# Sequence edits in a minibinder against a NudB-like protein

The target was a NudB-like protein from Pseudomonadota, a putative dihydroneopterin triphosphate pyrophosphohydrolase of the actinobacterial type.

Target sequence: MSDTVRRGERFVTRHAVRVILIDSNQSVLLLSTKDASNPDFIESWEVPGGGANPNESIHETAIREILEETGIKLTSDDLSNPLWKRDVLYSYRGERRLQHETICIAHINKSSPRLNLSGREPFETEDHQRYKWWSVKELQNTRATLYPKSLGTHITALINQKTVEEPIEIWD

Starting binder sequence: SWEEYWNELKKLEEEGDNEKFRKYILEKIPEVEKLLKKAEKDGSKDAKYYKIILINFDYILKQIKAQE

The two are predicted to dock like this:
């Protein structure tokens, strides 16, 4: 068979926030993600974050999602203003998503701390998530799939709190 | 607006009628292409969304064809 048929996907829009967490060594936290329900999904190393709840601010979404995914407690003062606003088109877990995504940074005052992953939902555990603190050099030279795909290109600008002008990603 | 096109795709997927879905997309491609050109000329932020709609039209057409 030359193609896998993925018909039957629900079309959704999402609003999401991602946080580039930068430790005291200027290393960046990524989580590995896969979709166990889709054999064609390519595992990626992703900037942590997730969907906004109704009436949440960007910082409220960031604080909640980072605590849930990593156990790291942030305050609004830890977070930058938005540095990268983009739209991503991708399929995940039976959905075809148009995601309006905002990316902020936050510096933490620890060296590659261990994460507390106990806040994750059962299906998130099923997707076999790992984590790693990546150096800037690693991000710039890796052959691994990153989310955003161009993270390595922009990471130095983002660490220096410069905005990124790359408004669209067609993931798949 | 581009949102109207996206919302119609949601409705058509829920209905499950591939011929209706294909017909809608083929009829709308020239219309959205015109909107994209106008948005690009005007420097409108909507240009990126019309691009996304056209890309997703092509994605859906390929999915429908793969089922035939």
């Amino acid at each position: 068979m030359s193609d896998t048929v993925r018909r039957g996907e629900r079309f959704v829009t999402r609003h999401a926030v991602r946080v580039i967490l930068i430790d005291s060594n200027q290393s960046v936290l990524l989580l590995s993600t896969k979709d166990a329900s889709n054999p064609d999904f390519i595992e990626s190393w992703e900037v942590p974050g997730g969907g906004a709840n109704p009436n949440e601010s960007i910082h409220e979404t960031a604080i909640r999602e980072i605590l849930e995914e990593t156990g790291i407690k942030l305050t609004s003062d830890d977070l930058s203003n938005p540095l990268w606003k983009r739209d991503v088109l991708y399929s995940y877990r039976g959905e075809r998503r148009l995601q309006h995504e905002t990316i902020c940074i936050a510096h933490i005052n620890k060296s590659s701390p261990r994460l507390n992953l106990s806040g994750r939902e059962p299906f998130e555990t099923e997707d076999h998530q790992r984590y790693k603190w990546w150096s800037v050099k690693e991000l710039q030279n890796t052959r691994a799939t990153l989310y955003p795909k161009s993270l390595g290109t922009h990471i130095t600008a983002l660490i220096n709190q410069k905005t990124v002008e790359e408004p669209i990603e067609i993931w798949d | 607006s581009w949102e109207e096109y996206w919302n119609e795709l949601k409705k058509l997927e829920e209905e499950g009628d591939n011929e209706k879905f294909r017909k809608y997309i083929l009829e709308k491609i020239p219309e959205v292409e015109k909107l994209l050109k106008k948005a690009e000329k005007d420097g409108s932020k909507d240009a990126k969304y019309y691009k996304i709609i056209l890309i997703n039209f092509d994605y859906i057409l390929k999915q429908i064809k793969a089922q035939e």

Every structure and every effect of an edit was inferred from computed predictions, and none was measured.

1. The first variant put arginine in place of the binder's Tyr59, in helix 3, which had hydrogen-bonded to target Glu9 and rested against target Arg96. Predicted affinity was sharply down from the parent sequence, the best design so far, here the starting binder. No reliable binding arrangement emerged, perhaps because a positive charge sat poorly beside Arg96.

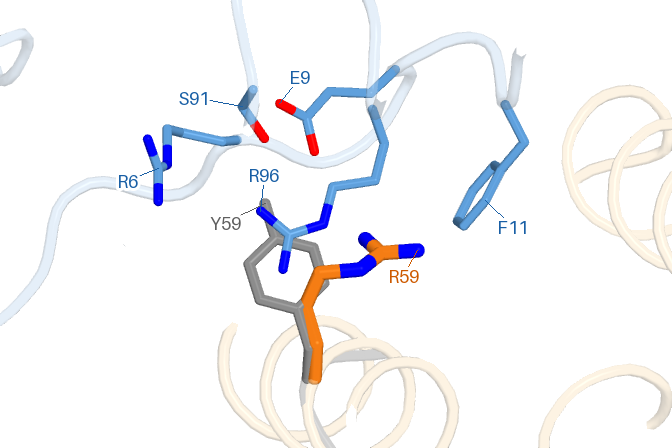
Arginine (orange) in place of Tyr59 (gray), overlaid on the parent's pose, with target Glu9, Ser91 and Arg96 (blue). In every panel, a dashed line is a polar contact in that particular model; only those that persist from model to model count as bonds in the text.

2. Next came glutamine in place of Asn56, a helix 3 residue that touched target Leu89 and hydrogen-bonded to target Arg96. Against the parent sequence, the predicted binding outcome was a large loss. The binder's placement became uncertain; the longer side chain may have carried its amide past the hydrogen-bonding position.

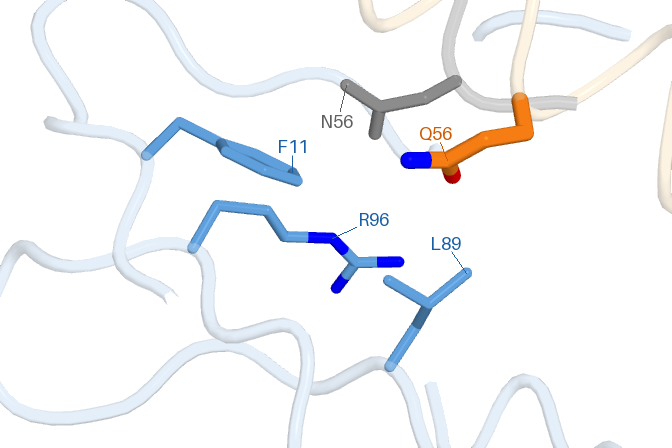
Glutamine in place of Asn56, with target Phe11, Leu89 and Arg96.

3. Methionine went in place of Gln63, in helix 3, which only grazed target Arg6. On this prediction, the edit would make binding far weaker. The complex was poorly defined, and so faint an original contact did not explain the loss.

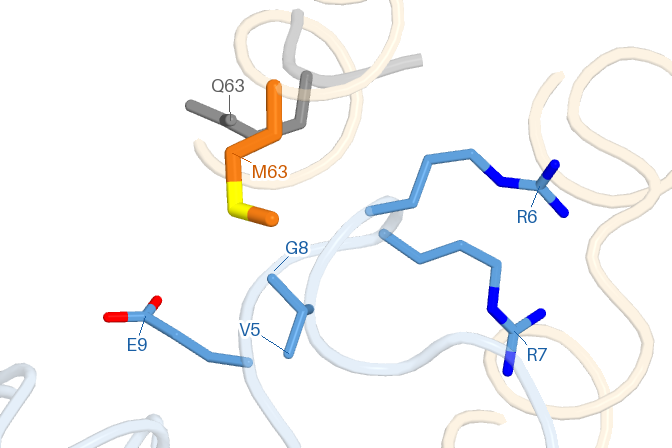
Methionine in place of Gln63, with target Arg6, Arg7 and Glu9.

4. This variant combined valine in place of Trp6, in helix 1, with aspartate in place of Asn18, in helix 2. The tryptophan had lain against target Phe11, Leu89 and Leu98, and the asparagine had hydrogen-bonded to target Arg7. With both edits, predicted affinity fell steeply, leaving no dependable pose. Valine plausibly covered too little of that hydrophobic patch, but neither edit was tested alone.

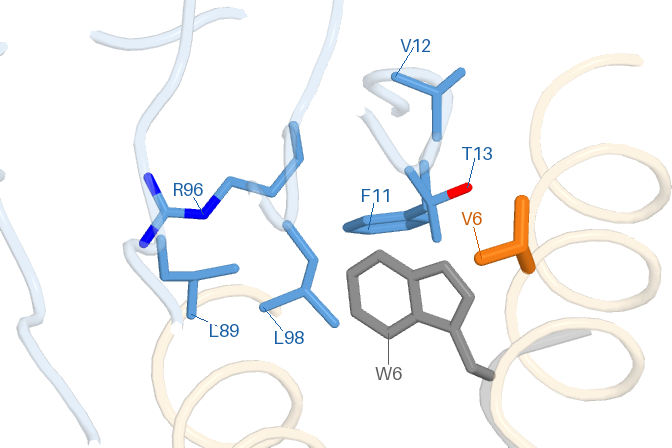
Valine in place of Trp6, with target Phe11, Leu89 and Leu98.

5. Leucine was tried in place of Ile55, which met target Ile170 from helix 3. Computed affinity was down. The new contacts could not be trusted, though the result suggested that side-chain branching mattered here.

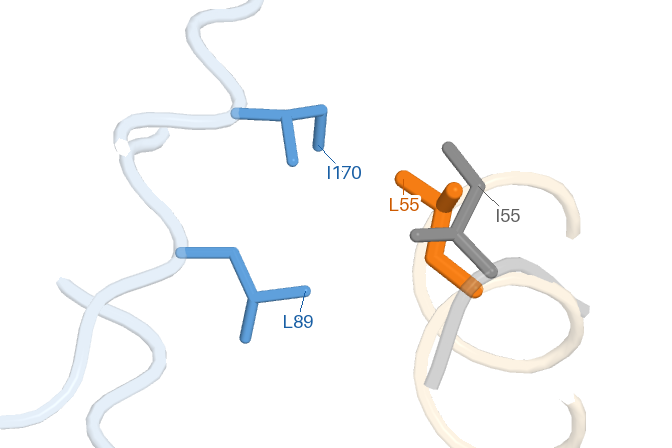
Leucine in place of Ile55, overlaid on the parent's pose, with target Leu89 and Ile170.

6. Near the end of helix 3, leucine went in place of Gln67, which lay against target Val5 and Arg7. Relative to the parent sequence, the modelled outcome was a heavy loss of binding. The binder found no clear position; a polar side chain may have better suited the neighbouring arginine.

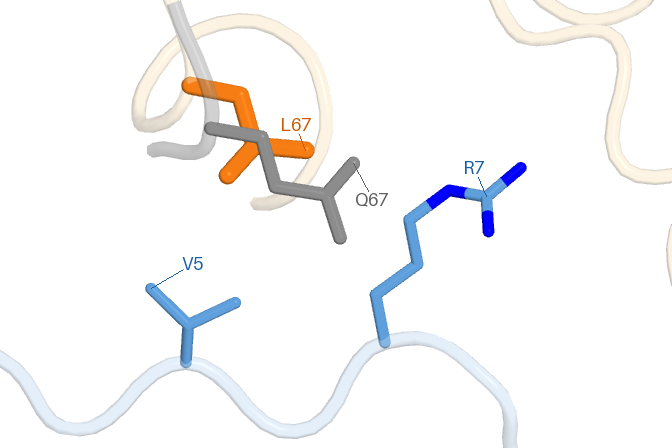
Leucine in place of Gln67, overlaid on the parent's pose, with target Val5 and Arg7.

7. Threonine in place of Gln63 came with methionine in place of Gln67, changing the helix 3 residues that brushed target Arg6 and touched target Val5 and Arg7, respectively. By this prediction, the pair would weaken binding greatly. The docking was uncertain, and the two effects could not be separated.

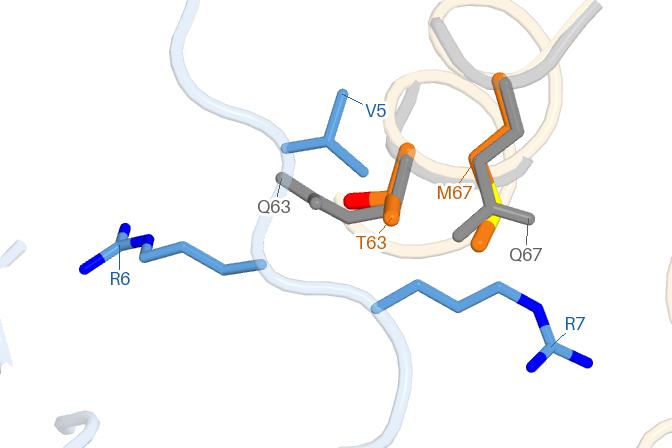
Threonine in place of Gln63 and methionine in place of Gln67, overlaid on the parent's pose, with target Val5, Arg6 and Arg7.

8. Another helix 3 pair put leucine in place of Ile52, which contacted target Leu98 and Ile168, and phenylalanine in place of Gln63, which skimmed target Arg6. With these edits, expected affinity fell a long way. No trustworthy structure showed which edit was responsible.

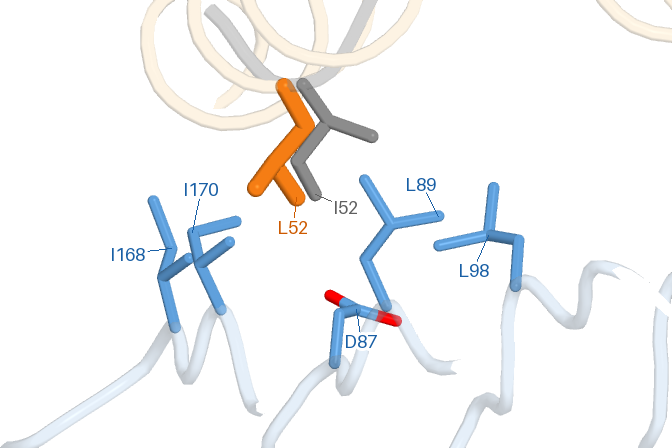
Leucine in place of Ile52, overlaid on the parent's pose, with target Leu98 and Ile168.

9. Methionine went in place of Lys48, in helix 3, which formed a salt bridge with target Asp87 and leaned on target Ile168. Predicted affinity registered a drop, and the pose was unresolved. Methionine offered a long nonpolar chain but no charge, so losing the salt bridge was a likely cause.

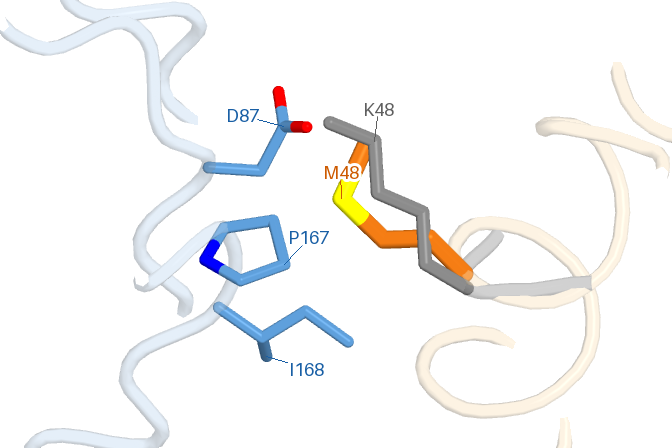
Methionine in place of Lys48, overlaid on the parent's pose, with target Asp87 and Ile168.

10. One position along, threonine stood in place of Tyr49, which hydrogen-bonded to target Asp87 and pressed against it and target His100. Compared with the parent sequence, the predicted result was a large loss of binding. The interface could not be modelled reliably; threonine was probably too short to reach those partners.

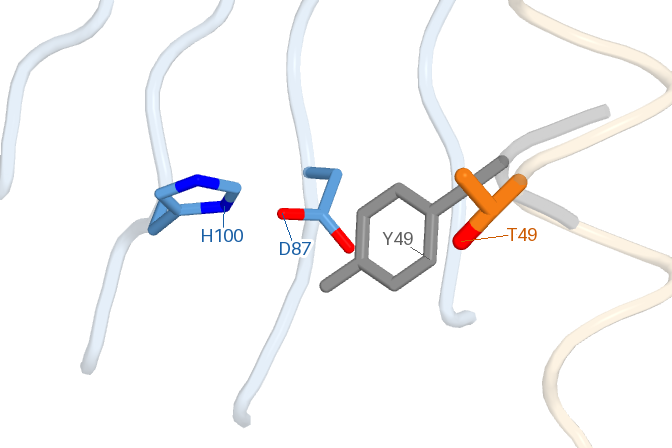
Threonine in place of Tyr49, overlaid on the parent's pose, with target Asp87 and His100.

11. Phenylalanine was tried in place of Ile52, the helix 3 contact with target Leu98 and Ile168. On this prediction, it would make binding weaker. The ring kept both contacts and also reached target Asp87, Leu89 and Ile170. Touching more residues did not help, possibly because the ring crowded the site.

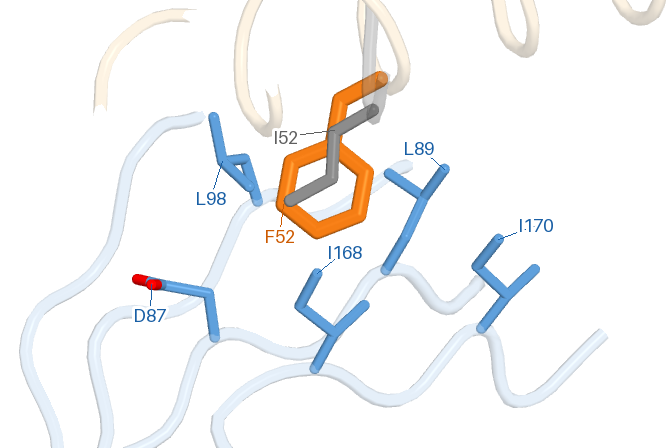
Phenylalanine in place of Ile52, with target Asp87, Leu89, Leu98, Ile168 and Ile170.

12. Leucine went in place of Ala66, a helix 3 residue without a consistent target contact. With this edit, modelled affinity fell sharply. The binder's position was left in doubt, and the contacts offered no explanation.

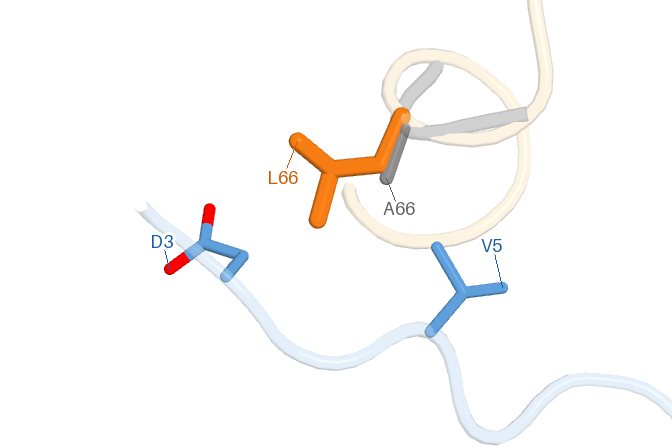
Leucine in place of Ala66, overlaid on the parent's pose, with target Asp3 and Val5.

13. Also in helix 3, phenylalanine in place of Tyr49 was paired with serine in place of Ala66. Only the tyrosine had steadily engaged the target, at Asp87 and His100. Predicted affinity was far down, with no settled complex. Removing the hydroxyl that bonded to Asp87 may have mattered, but so may the serine.

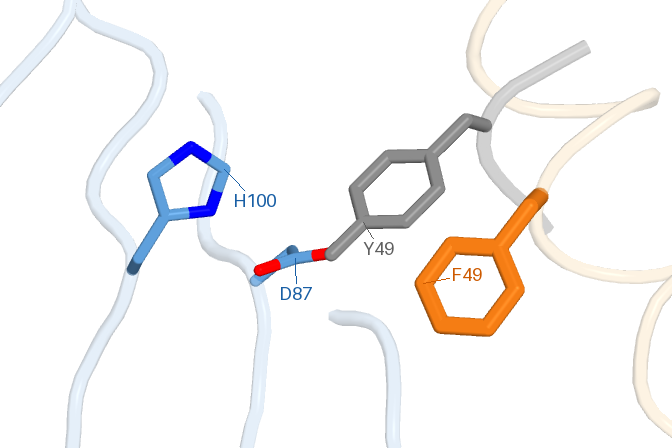
Phenylalanine in place of Tyr49, with target Asp87 and His100.

14. Alanine went in place of Leu9, in helix 1, which rested on target Phe11. Against the parent sequence, the predicted binding outcome was a gain. Alanine still touched Phe11, and its smaller size may have let that ring settle more comfortably against the helix. This variant became the parent sequence.

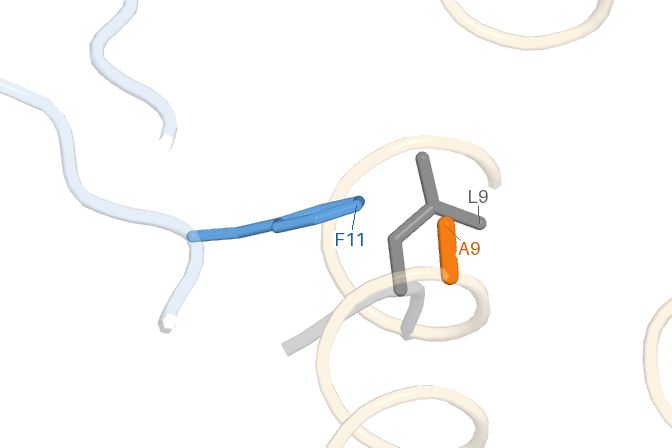
Alanine in place of Leu9, with target Phe11.

15. Lysine went in place of Asp17, in the loop after helix 1, which made no lasting contact with the target. On this prediction, binding would be much weaker, so the edit was dropped. No convincing pose accounted for this, although repulsion from target Arg6 and Arg7 was conceivable.

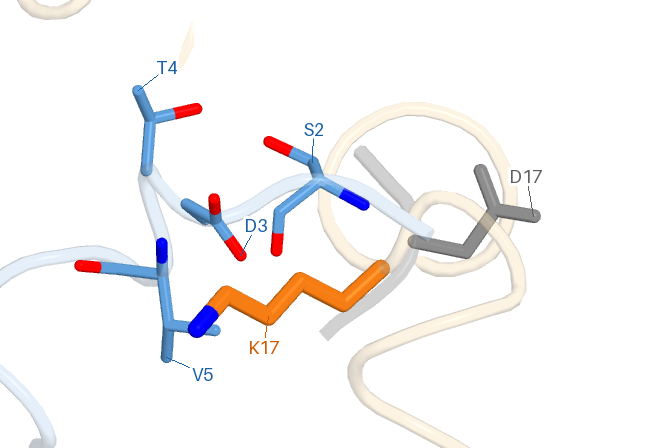
Lysine in place of Asp17, overlaid on the parent's pose, with target Ser2, Asp3, Thr4 and Val5.

16. Two helix 3 edits put leucine in place of Asn56 and lysine in place of Gln63. The asparagine had engaged target Leu89 and Arg96, while the glutamine scarcely reached target Arg6. With the pair, predicted affinity rose, and both joined Ala9 in the parent sequence. Leu56 now touched target Phe11 instead, Lys63 formed a salt bridge with target Glu9, and binder Glu13 stopped packing against Glu9. The new charge pair was a plausible cause, but this variant alone could not establish that.

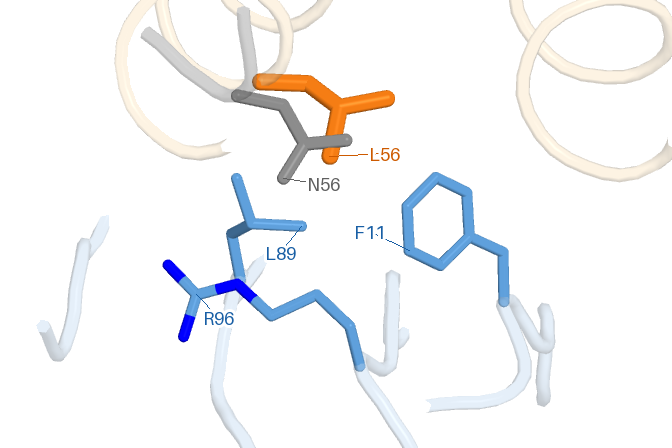
Leucine in place of Asn56, with target Phe11, Leu89 and Arg96.

17. Asparagine went back in place of Leu56, the helix 3 residue lying against target Phe11. Predicted affinity was up, and the edit was kept. Asn56 regained its contact with target Leu89 and its hydrogen bond to target Arg96, which probably outweighed leucine's packing. Only Lys63 now distinguished this design from variant 14, so the lysine earned the credit for the preceding gain.

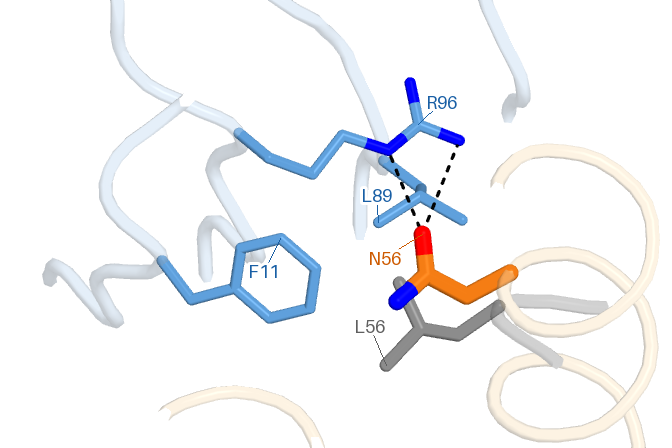
Asparagine in place of Leu56, with target Phe11, Leu89 and Arg96.

The best design overall was variant 17, carrying alanine in place of Leu9 and lysine in place of Gln63. Its interface was confidently modelled, and its predicted binding was far better than the starting binder's.

Final sequence: SWEEYWNEAKKLEEEGDNEKFRKYILEKIPEVEKLLKKAEKDGSKDAKYYKIILINFDYILKKIKAQE

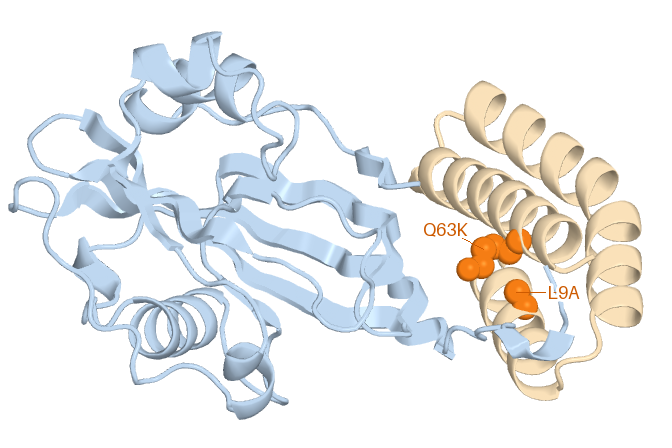
The final complex, with the target pale blue, the binder pale orange and the changed side chains, Ala9 and Lys63, as orange spheres.

The predictions favored a binder that covered the hydrophobic face of the target's strands with closely fitted side chains. Binder Trp6 spanned target Phe11, Thr13, Leu89 and Leu98, while binder Ala9, Lys10 and Ile60 also surrounded Phe11, with alanine preferred to leucine at position 9. Binder Trp2 and Ile52 met target Leu98, and binder Ile55 met target Ile170.

Around that patch, the predictions favored matched polar partners: binder Lys48 and Tyr49 for target Asp87, the short amide of binder Asn56 for target Arg96, and binder Tyr59 with a positive Lys63 for target Glu9. Binder Glu13 and Asn18 held target Arg6 in the final model.

They disfavored hydrophobic replacements at binder positions 48, 56, 63 and 67, a longer amide at 56, loss of the tyrosine at 49 or 59, altered branching at 55, extra bulk at 52 or 66, and charge reversal at 17.